# Side-chain edits in a minibinder for a Thermoplasmata HEPN protein

The target is a HEPN domain-containing protein from Thermoplasmata.

Target sequence: MESDKTEDEKVQEYYNLSLVYLKSAEVSLERGLYEPALFNAIHALELALKSALLKRQPSSWKTHNVGGIFSKLFKSEVNDEDCRRINVILSKYNLPRYPSNYLPDATEIKRDIAFIKRIIYDIIPELIRS

Starting binder: MKKKKDKKEKFTKKEQKELLELLKELAKVAKKMLKLAKLDGNKNYEDARKFYKKVKKLVKKGNVSFDEYLEIFAEQRKIYRKVFN

The two are predicted to dock like this:
């Protein structure tokens, strides 16, 4: 029997971990370590989306397709372009990793991290507000 | 655009400080990951616990090579997938 009293605590802890990952991504970006920055930011995004899933529909948060489920559950709250861009960004993480010529350039990474920051700071808090 | 760093034996004091800062951020990640794994009753709790202890030891050492950072970063990605996927 799980403890139901911890559900809001879990939502907040997933969101808090997303913020820690995002900070780690920013520190990496400042040092020009673009690959670590990108992967940490992608993890941050995934964790923030999971917090929203856990809040809205607890049975869905363990999905491997967090972007797709998020888009389905929050289509009335998050515009289609943001949902589409979330899924484009998450798909980059699933590609096989090859020598550096397969990584996005620094400009694209910075742009993606800025978008991830907007989702985490401006969108997700509204979706997990008690 | 900064190129991917080649392995070099000589690091400036500034570079060592920056790598330690990255490692300290990773320790914060590891600590919160462990807290969440415990809260979830996650079957991979021990993996998260061992990882956190490993990162703490590196932070306590007070210096880190670039190779050591890359290894611990790669390990963090593996633990993340075990705990959250």
């Amino acid at each position: 029997m799980e403890s139901d009293k911890t559900e809001d605590e879990k939502v907040q802890e997933y969101y808090n971990l997303s913020l820690v990952y995002l900070k780690s991504a920013e520190v990496s970006l400042e040092r020009g370590l673009y690959e670590p920055a990108l992967f940490n930011a992608i993890h941050a995004l995934e964790l923030a989306l999971k917090s929203a899933l856990l809040k809205r529909q607890p049975s869905s948060w363990k999905t491997h397709n967090v972007g797709g489920i998020f888009s389905k559950l929050f289509k009335s709250e998050v515009n289609d372009e943001d949902c589409r861009r979330i899924n484009v960004i998450l798909s980059k993480y699933n590609l096989p990793r090859y020598p550096s010529n397969y990584l996005p350039d620094a400009t694209e990474i910075k742009r993606d991290i800025a978008f991830i920051k907007r989702i985490i700071y401006d969108i997700i808090p509204e979706l997990i507000r008690s | 655009m900064k190129k991917k760093k080649d392995k070099k034996e000589k690091f400036t004091k500034k570079e060592q400080k920056e790598l330690l800062e990255l490692l300290k951020e990773l320790a914060k990640v590891a600590k919160k990951m462990l807290k969440l794994a415990k809260l979830d009753g996650n079957k991979n709790y021990e993996d998260a616990r061992k990882f956190y202890k490993k990162v703490k030891k590196l932070v306590k050492k007070g210096n880190v090579s670039f190779d050591e950072y890359l290894e611990i970063f790669a390990e963090q990605r593996k633990i993340y997938r075990k705990v959250f996927n």

All structures and binding effects described here are computed predictions, not measurements.

## 1. R77Q

The starting binder is the first reference. What happens when R77Q replaces an arginine in its helix 4 with a shorter, neutral glutamine?

Result: The candidate is a better predicted binder and becomes the reference. R77 lies against target F39, whereas Q77 touches target H43 and hydrogen-bonds to it. The amide probably suits this histidine and its aromatic surroundings better than a long, charged side chain does.

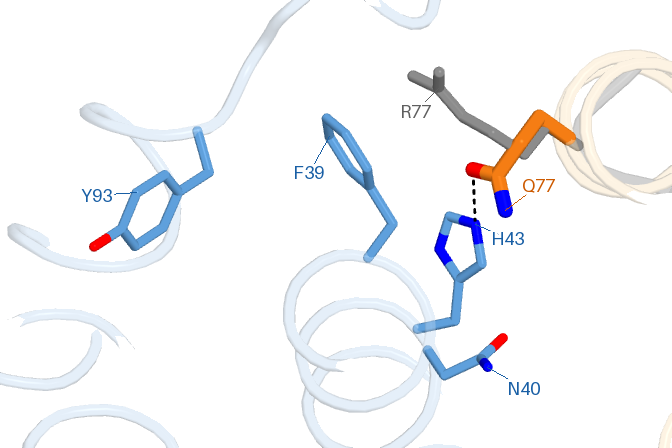
R77Q, with the old side chain in gray, the new one in orange, and target F39, N40, H43 and Y93 in blue. Dashes in these pictures mark polar contacts in a single prediction; the text follows the consensus of the predictions, so the two can differ.

## 2. V29I and A74Y

How does the binder fare with two larger side chains, V29I in helix 2 and A74Y in helix 4?

Result: The predicted effect is positive, and both edits join the reference. I29 keeps valine's contact with target Y21, though not with V20. Y74 hydrogen-bonds to target E35, where alanine has no steady partner. Binder L22 also loses contact with target R31. Since the edits arrive together, neither can be credited alone.

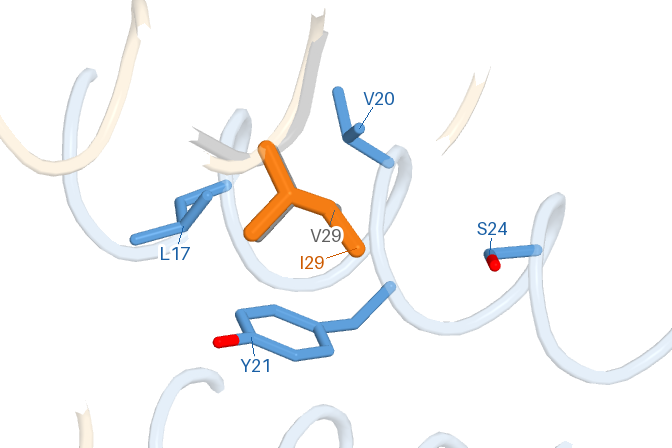
V29I beside target L17, V20, Y21 and S24.

## 3. I29L

I29L, in helix 2, moves a side-chain branch without changing size. Does that matter?

Result: This is a poorer predicted binder, so I29 stays. Leucine touches target V20 as well as Y21, and binder L36 and N85 gain contacts. However, binder L22 loses target S28, and binder E25 loses target S24. Leucine's shape may seat that stretch of helix less well.

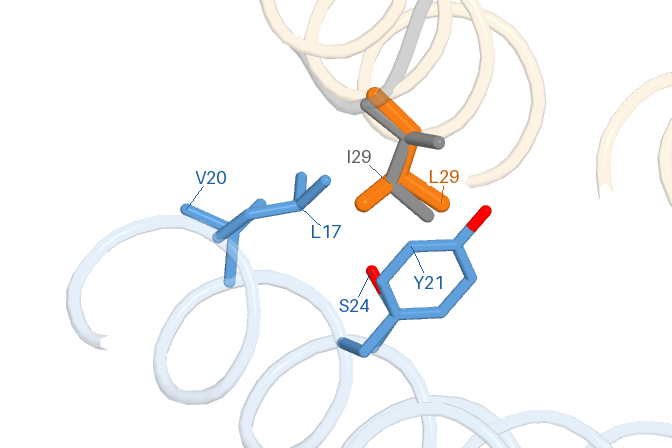
I29L with target L17, V20, Y21 and S24.

## 4. F84G

What follows when F84G removes the side chain at the end of helix 4?

Result: The predicted effect is negative, and the reference stands. The F84 ring rests against target Y14, L17 and L47, while glycine keeps only the backbone hydrogen bond to target K50. Binder M33 gains contacts, but binder L36 and Q77 lose some. The likely cost is a less well covered hydrophobic patch, perhaps compounded by glycine's tendency to loosen helices.

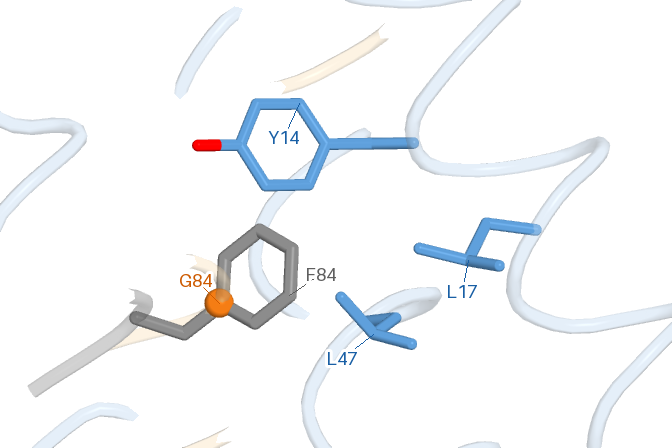
F84G facing target Y14, L17 and L47.

## 5. K7E

K7E reverses a charge in helix 1. How does the prediction respond?

Result: Predicted binding is about the same, and the edit is not kept. Neither lysine nor glutamate makes steady contact with the target, which probably explains why either charge is tolerated.

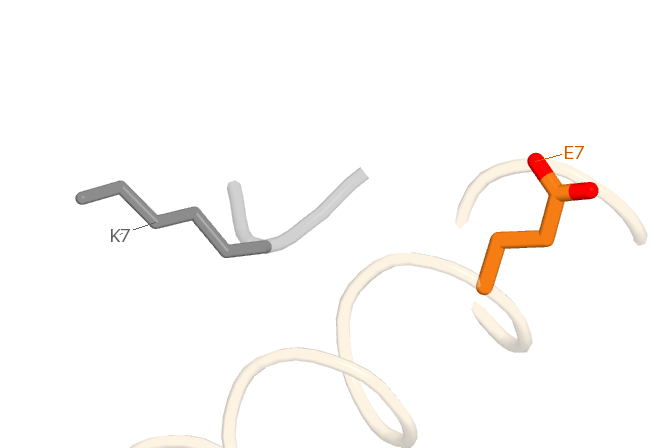
K7E, with the old binder overlaid on the new pose and no target residue near enough to draw.

## 6. L22H

What does L22H do by putting a polar ring in place of a leucine in helix 2?

Result: The candidate is a far poorer predicted binder and is set aside. Histidine touches target V27 and S28 just as leucine does, but binder E25 loses target S24 and binder Q77 loses target F39. These contacts alone hardly explain so large a drop. Plausibly, the flat ring fits the valine poorly and sheds water without gaining a hydrogen bond.

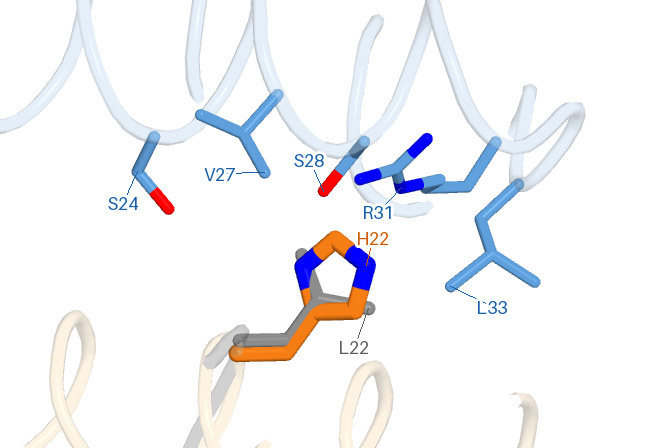
L22H among target S24, V27, S28, R31 and L33.

## 7. M1H

Does M1H, in the loop at the binder's N-terminus, alter predicted binding?

Result: The predicted effect is neutral, and M1 remains. Neither residue has a consistent partner on the target, so this position appears to lie outside the interface.

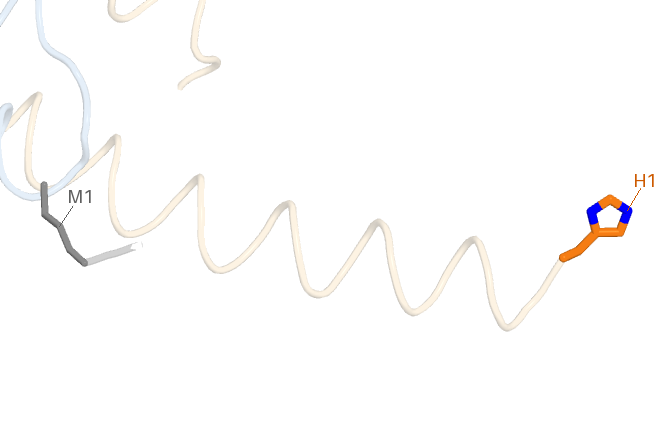
M1H, with the old binder superimposed on the new pose and no target residue close enough to show.

## 8. F73D

F73D exchanges an aromatic ring in helix 4 for a small acid. What is the outcome?

Result: Predicted binding is essentially unchanged, and the reference keeps F73. Packing against target P36 and F39 gives way to a hydrogen bond with target N40. Binder Q76 also bonds to that asparagine, binder R81 reaches target Y93, and binder Y69 replaces F66 against target L33. Meanwhile, binder Y74 and Q77 lose their hydrogen bonds to the target. The gains and losses seem to cancel.

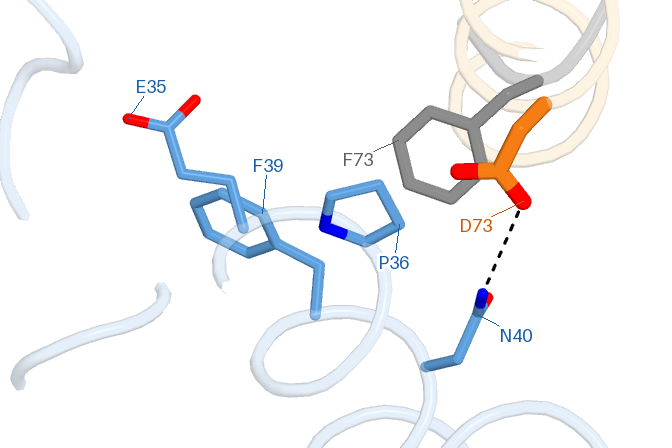
F73D near target E35, P36, F39 and N40.

## 9. I29L and F73K

What happens when I29L in helix 2 is combined with F73K in helix 4?

Result: The predicted effect is strongly negative, and neither edit is kept. L29 again adds target V20, while the binder's contacts with target S24 and S28 drop away. K73 trades the ring's packing for a hydrogen bond to target N40, and binder Q77 loses its bond to target H43.

The drop exceeds that of I29L alone, suggesting that lysine adds a penalty in this combination. Because aspartate is tolerated at position 73, lysine's length or positive charge is a likelier cause than simply losing the ring.

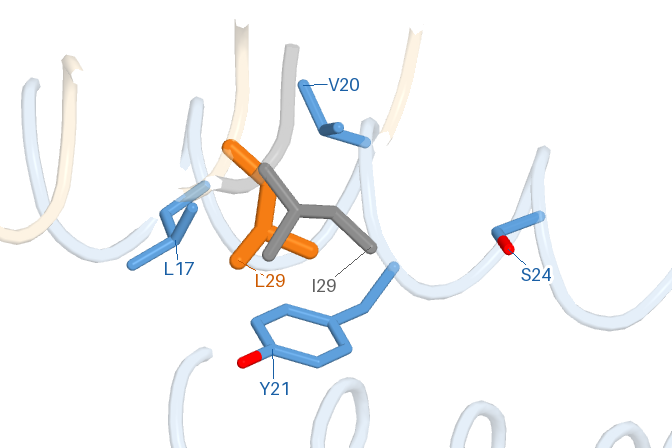
I29L in the paired candidate, with target L17, V20, Y21 and S24.

## 10. K28R and D40G

Within helix 2, K28R keeps a positive charge and D40G removes a negative one. How does the pair fare?

Result: This is a much poorer predicted binder, so the reference holds. D40 forms a salt bridge with target K10, hydrogen-bonds to target Y14 and touches target W61, whereas glycine only grazes K10. Binder K28 just brushes target V20, while R28 sits near the like charge of target K23. Lost polar anchoring and new repulsion may both contribute, and this candidate cannot separate them.

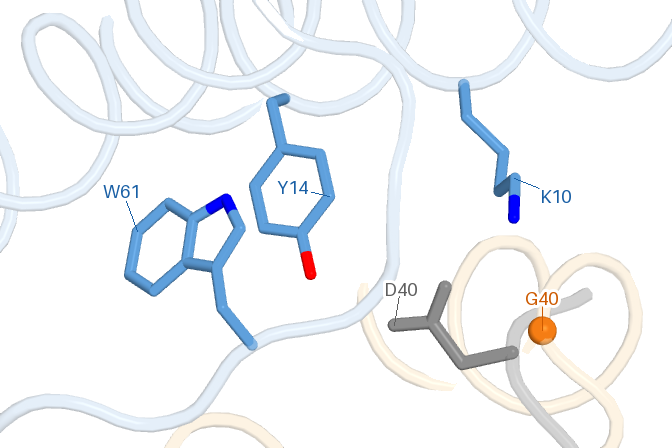
D40G opposite target K10, Y14 and W61.

## 11. E25L

E25L turns an acidic position in helix 2 into a hydrophobic one. What is the effect?

Result: The candidate is a better predicted binder and takes over as the reference. Glutamate touches only target S24, while leucine spans target K23, S24 and V27. Nearby, binder K28 settles against target V20, and binder I29 and L36 both reach target L17. The valine and the hydrocarbon stem of the target's lysine probably offer a surface better suited to leucine than to a carboxylate.

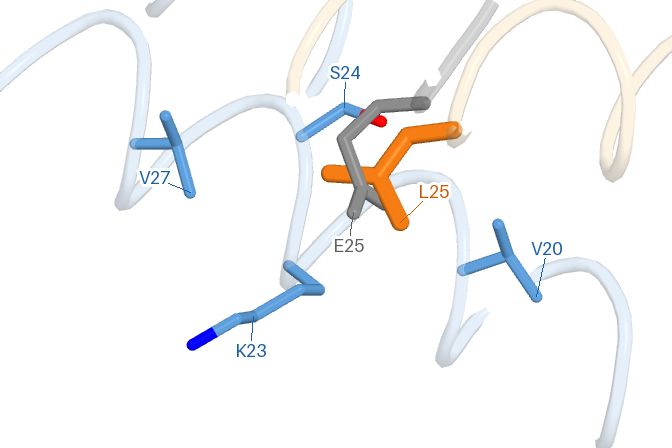
E25L alongside target V20, K23, S24 and V27.

## 12. L36K and Y74F

What comes of adding a charge to helix 2 with L36K while removing a hydroxyl from helix 4 with Y74F?

Result: The predicted effect is large and negative, and both edits are dropped. In the reference, L36 nestles against target E13, Y14 and L17, and Y74 hydrogen-bonds to target E35. The candidate cannot be placed reliably on the target, so its contacts are unknown. Lysine may bring charge into a partly hydrophobic site, and phenylalanine cannot make tyrosine's hydrogen bond, but the share of each edit is unresolved.

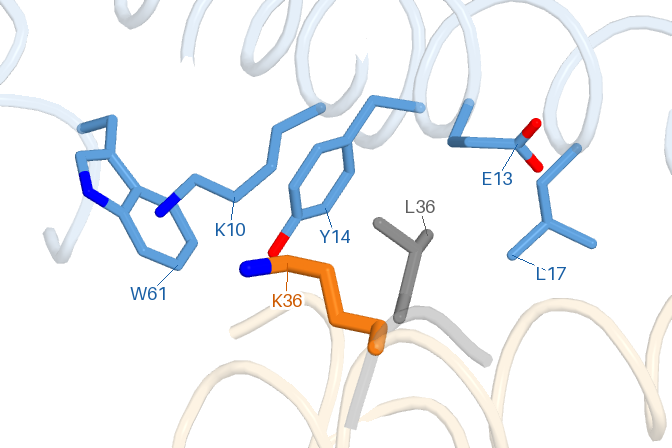
L36K, with the candidate laid onto the earlier design's pose beside target K10, E13, Y14, L17 and W61.

## 13. R81D

How does the binder respond when R81D swaps a base for an acid in helix 4?

Result: Predicted binding stays about level, and R81 is retained. Arginine's salt bridge with target E46 is replaced by one between aspartate and target R97. Binder K82 and N85 gain hydrogen bonds, while binder D40 and Q77 lose some packing. With both charges nearby, the target can apparently accommodate either residue.

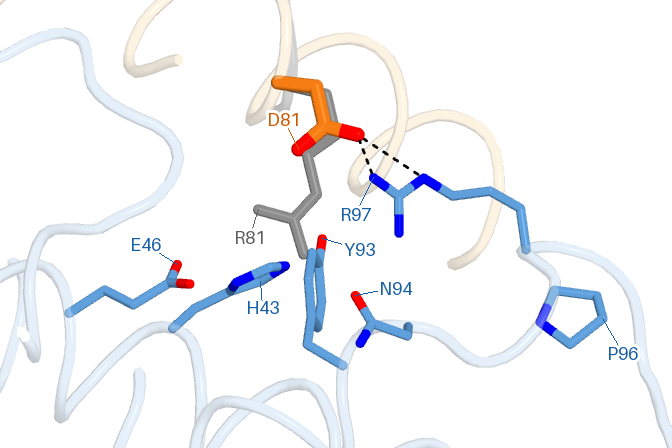
R81D amid target H43, E46, Y93, N94, P96 and R97.

## 14. N85H

N85H places a histidine at the binder's C-terminus, just past helix 4. Does it make a difference?

Result: The predicted effect is negligible, so N85 stays. Asparagine only skims target H64, whereas histidine packs against it. Closer contact at a potentially mobile chain end may be worth little.

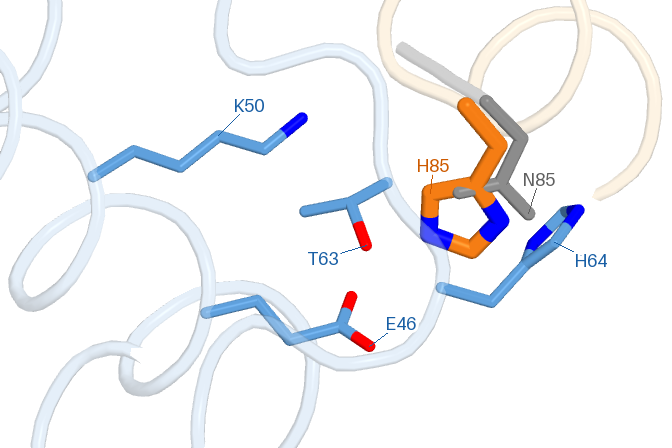
N85H next to target E46, K50, T63 and H64.

## 15. L36F

What happens when L36F puts a larger, aromatic hydrophobe into helix 2?

Result: The candidate is a poorer predicted binder and is not adopted. Phenylalanine meets target E13, Y14 and L17, as leucine does. However, binder L39 loses target E9, and binder D40 loses its hydrogen bond to target Y14. The extra bulk probably disturbs the fit of the next helical turn.

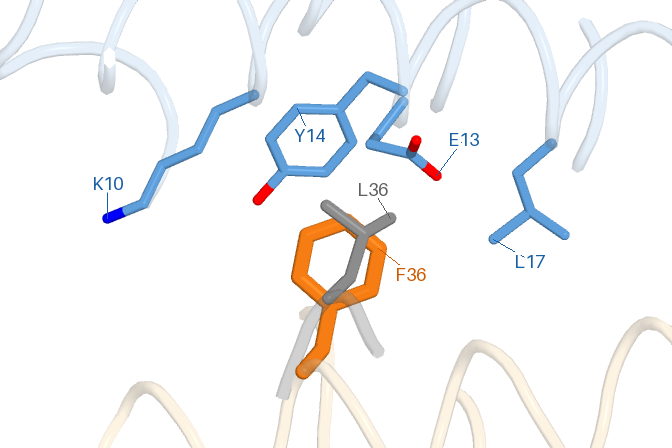
L36F against target K10, E13, Y14 and L17.

## 16. K28Q

K28Q replaces a lysine in helix 2 with a neutral amide. How does this candidate compare?

Result: It is a comparable predicted binder, and the reference keeps K28. Lysine lies along target V20, which glutamine scarcely reaches. Neither that contact nor the positive charge appears essential.

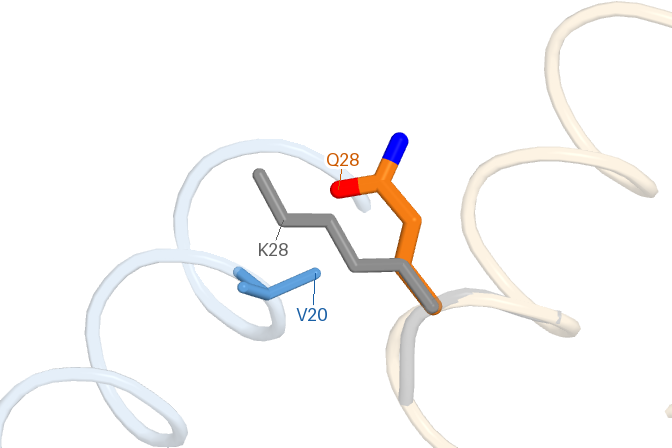
K28Q near target V20.

## The resulting design

The best design overall is candidate 11, which carries E25L, V29I, A74Y and R77Q. It is a far better predicted binder than the starting design, and its interface is modelled with confidence.

Final binder: MKKKKDKKEKFTKKEQKELLELLKLLAKIAKKMLKLAKLDGNKNYEDARKFYKKVKKLVKKGNVSFDEYLEIFYEQQKIYRKVFN

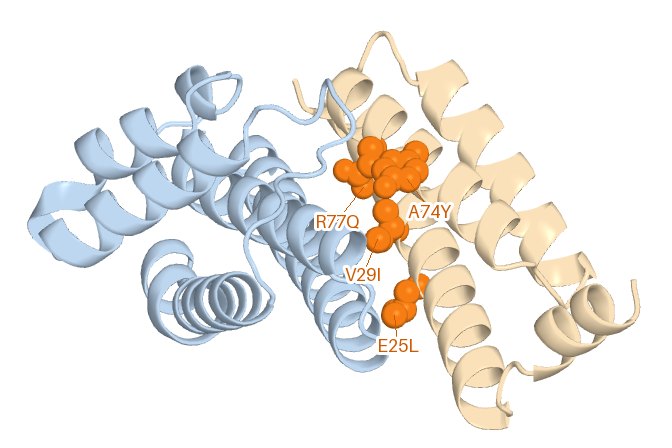
The whole final complex, with the target in pale blue, the binder in pale orange, and side chains that differ from the start as orange spheres.

## What this target wants from a binder

The predictions favor a closely fitted hydrophobic face on binder helices 2 and 4. In helix 2, aliphatic L22, L25, I29 and L36 follow the target surface from V27 to Y14. Shape matters, with isoleucine preferred to leucine at 29 and leucine to phenylalanine at 36. In helix 4, the F84 ring covers target Y14, L17 and L47. Binder Q76 and Y80 both meet target Y21, although no candidate tests them.

Around this face, the favored design places matched polar groups, most clearly a neutral glutamine at 77 for target H43. It also pairs binder D40 with target K10 and Y14, and binder Y74 with target E35, though these positions are edited only alongside others. Binder positions 1, 7, 81 and 85 tolerate the edits tried, as does 28 with glutamine and 73 with aspartate.

The predictions disfavor histidine at binder position 22, glycine at 84, and the combinations I29L with F73K, K28R with D40G, and L36K with Y74F.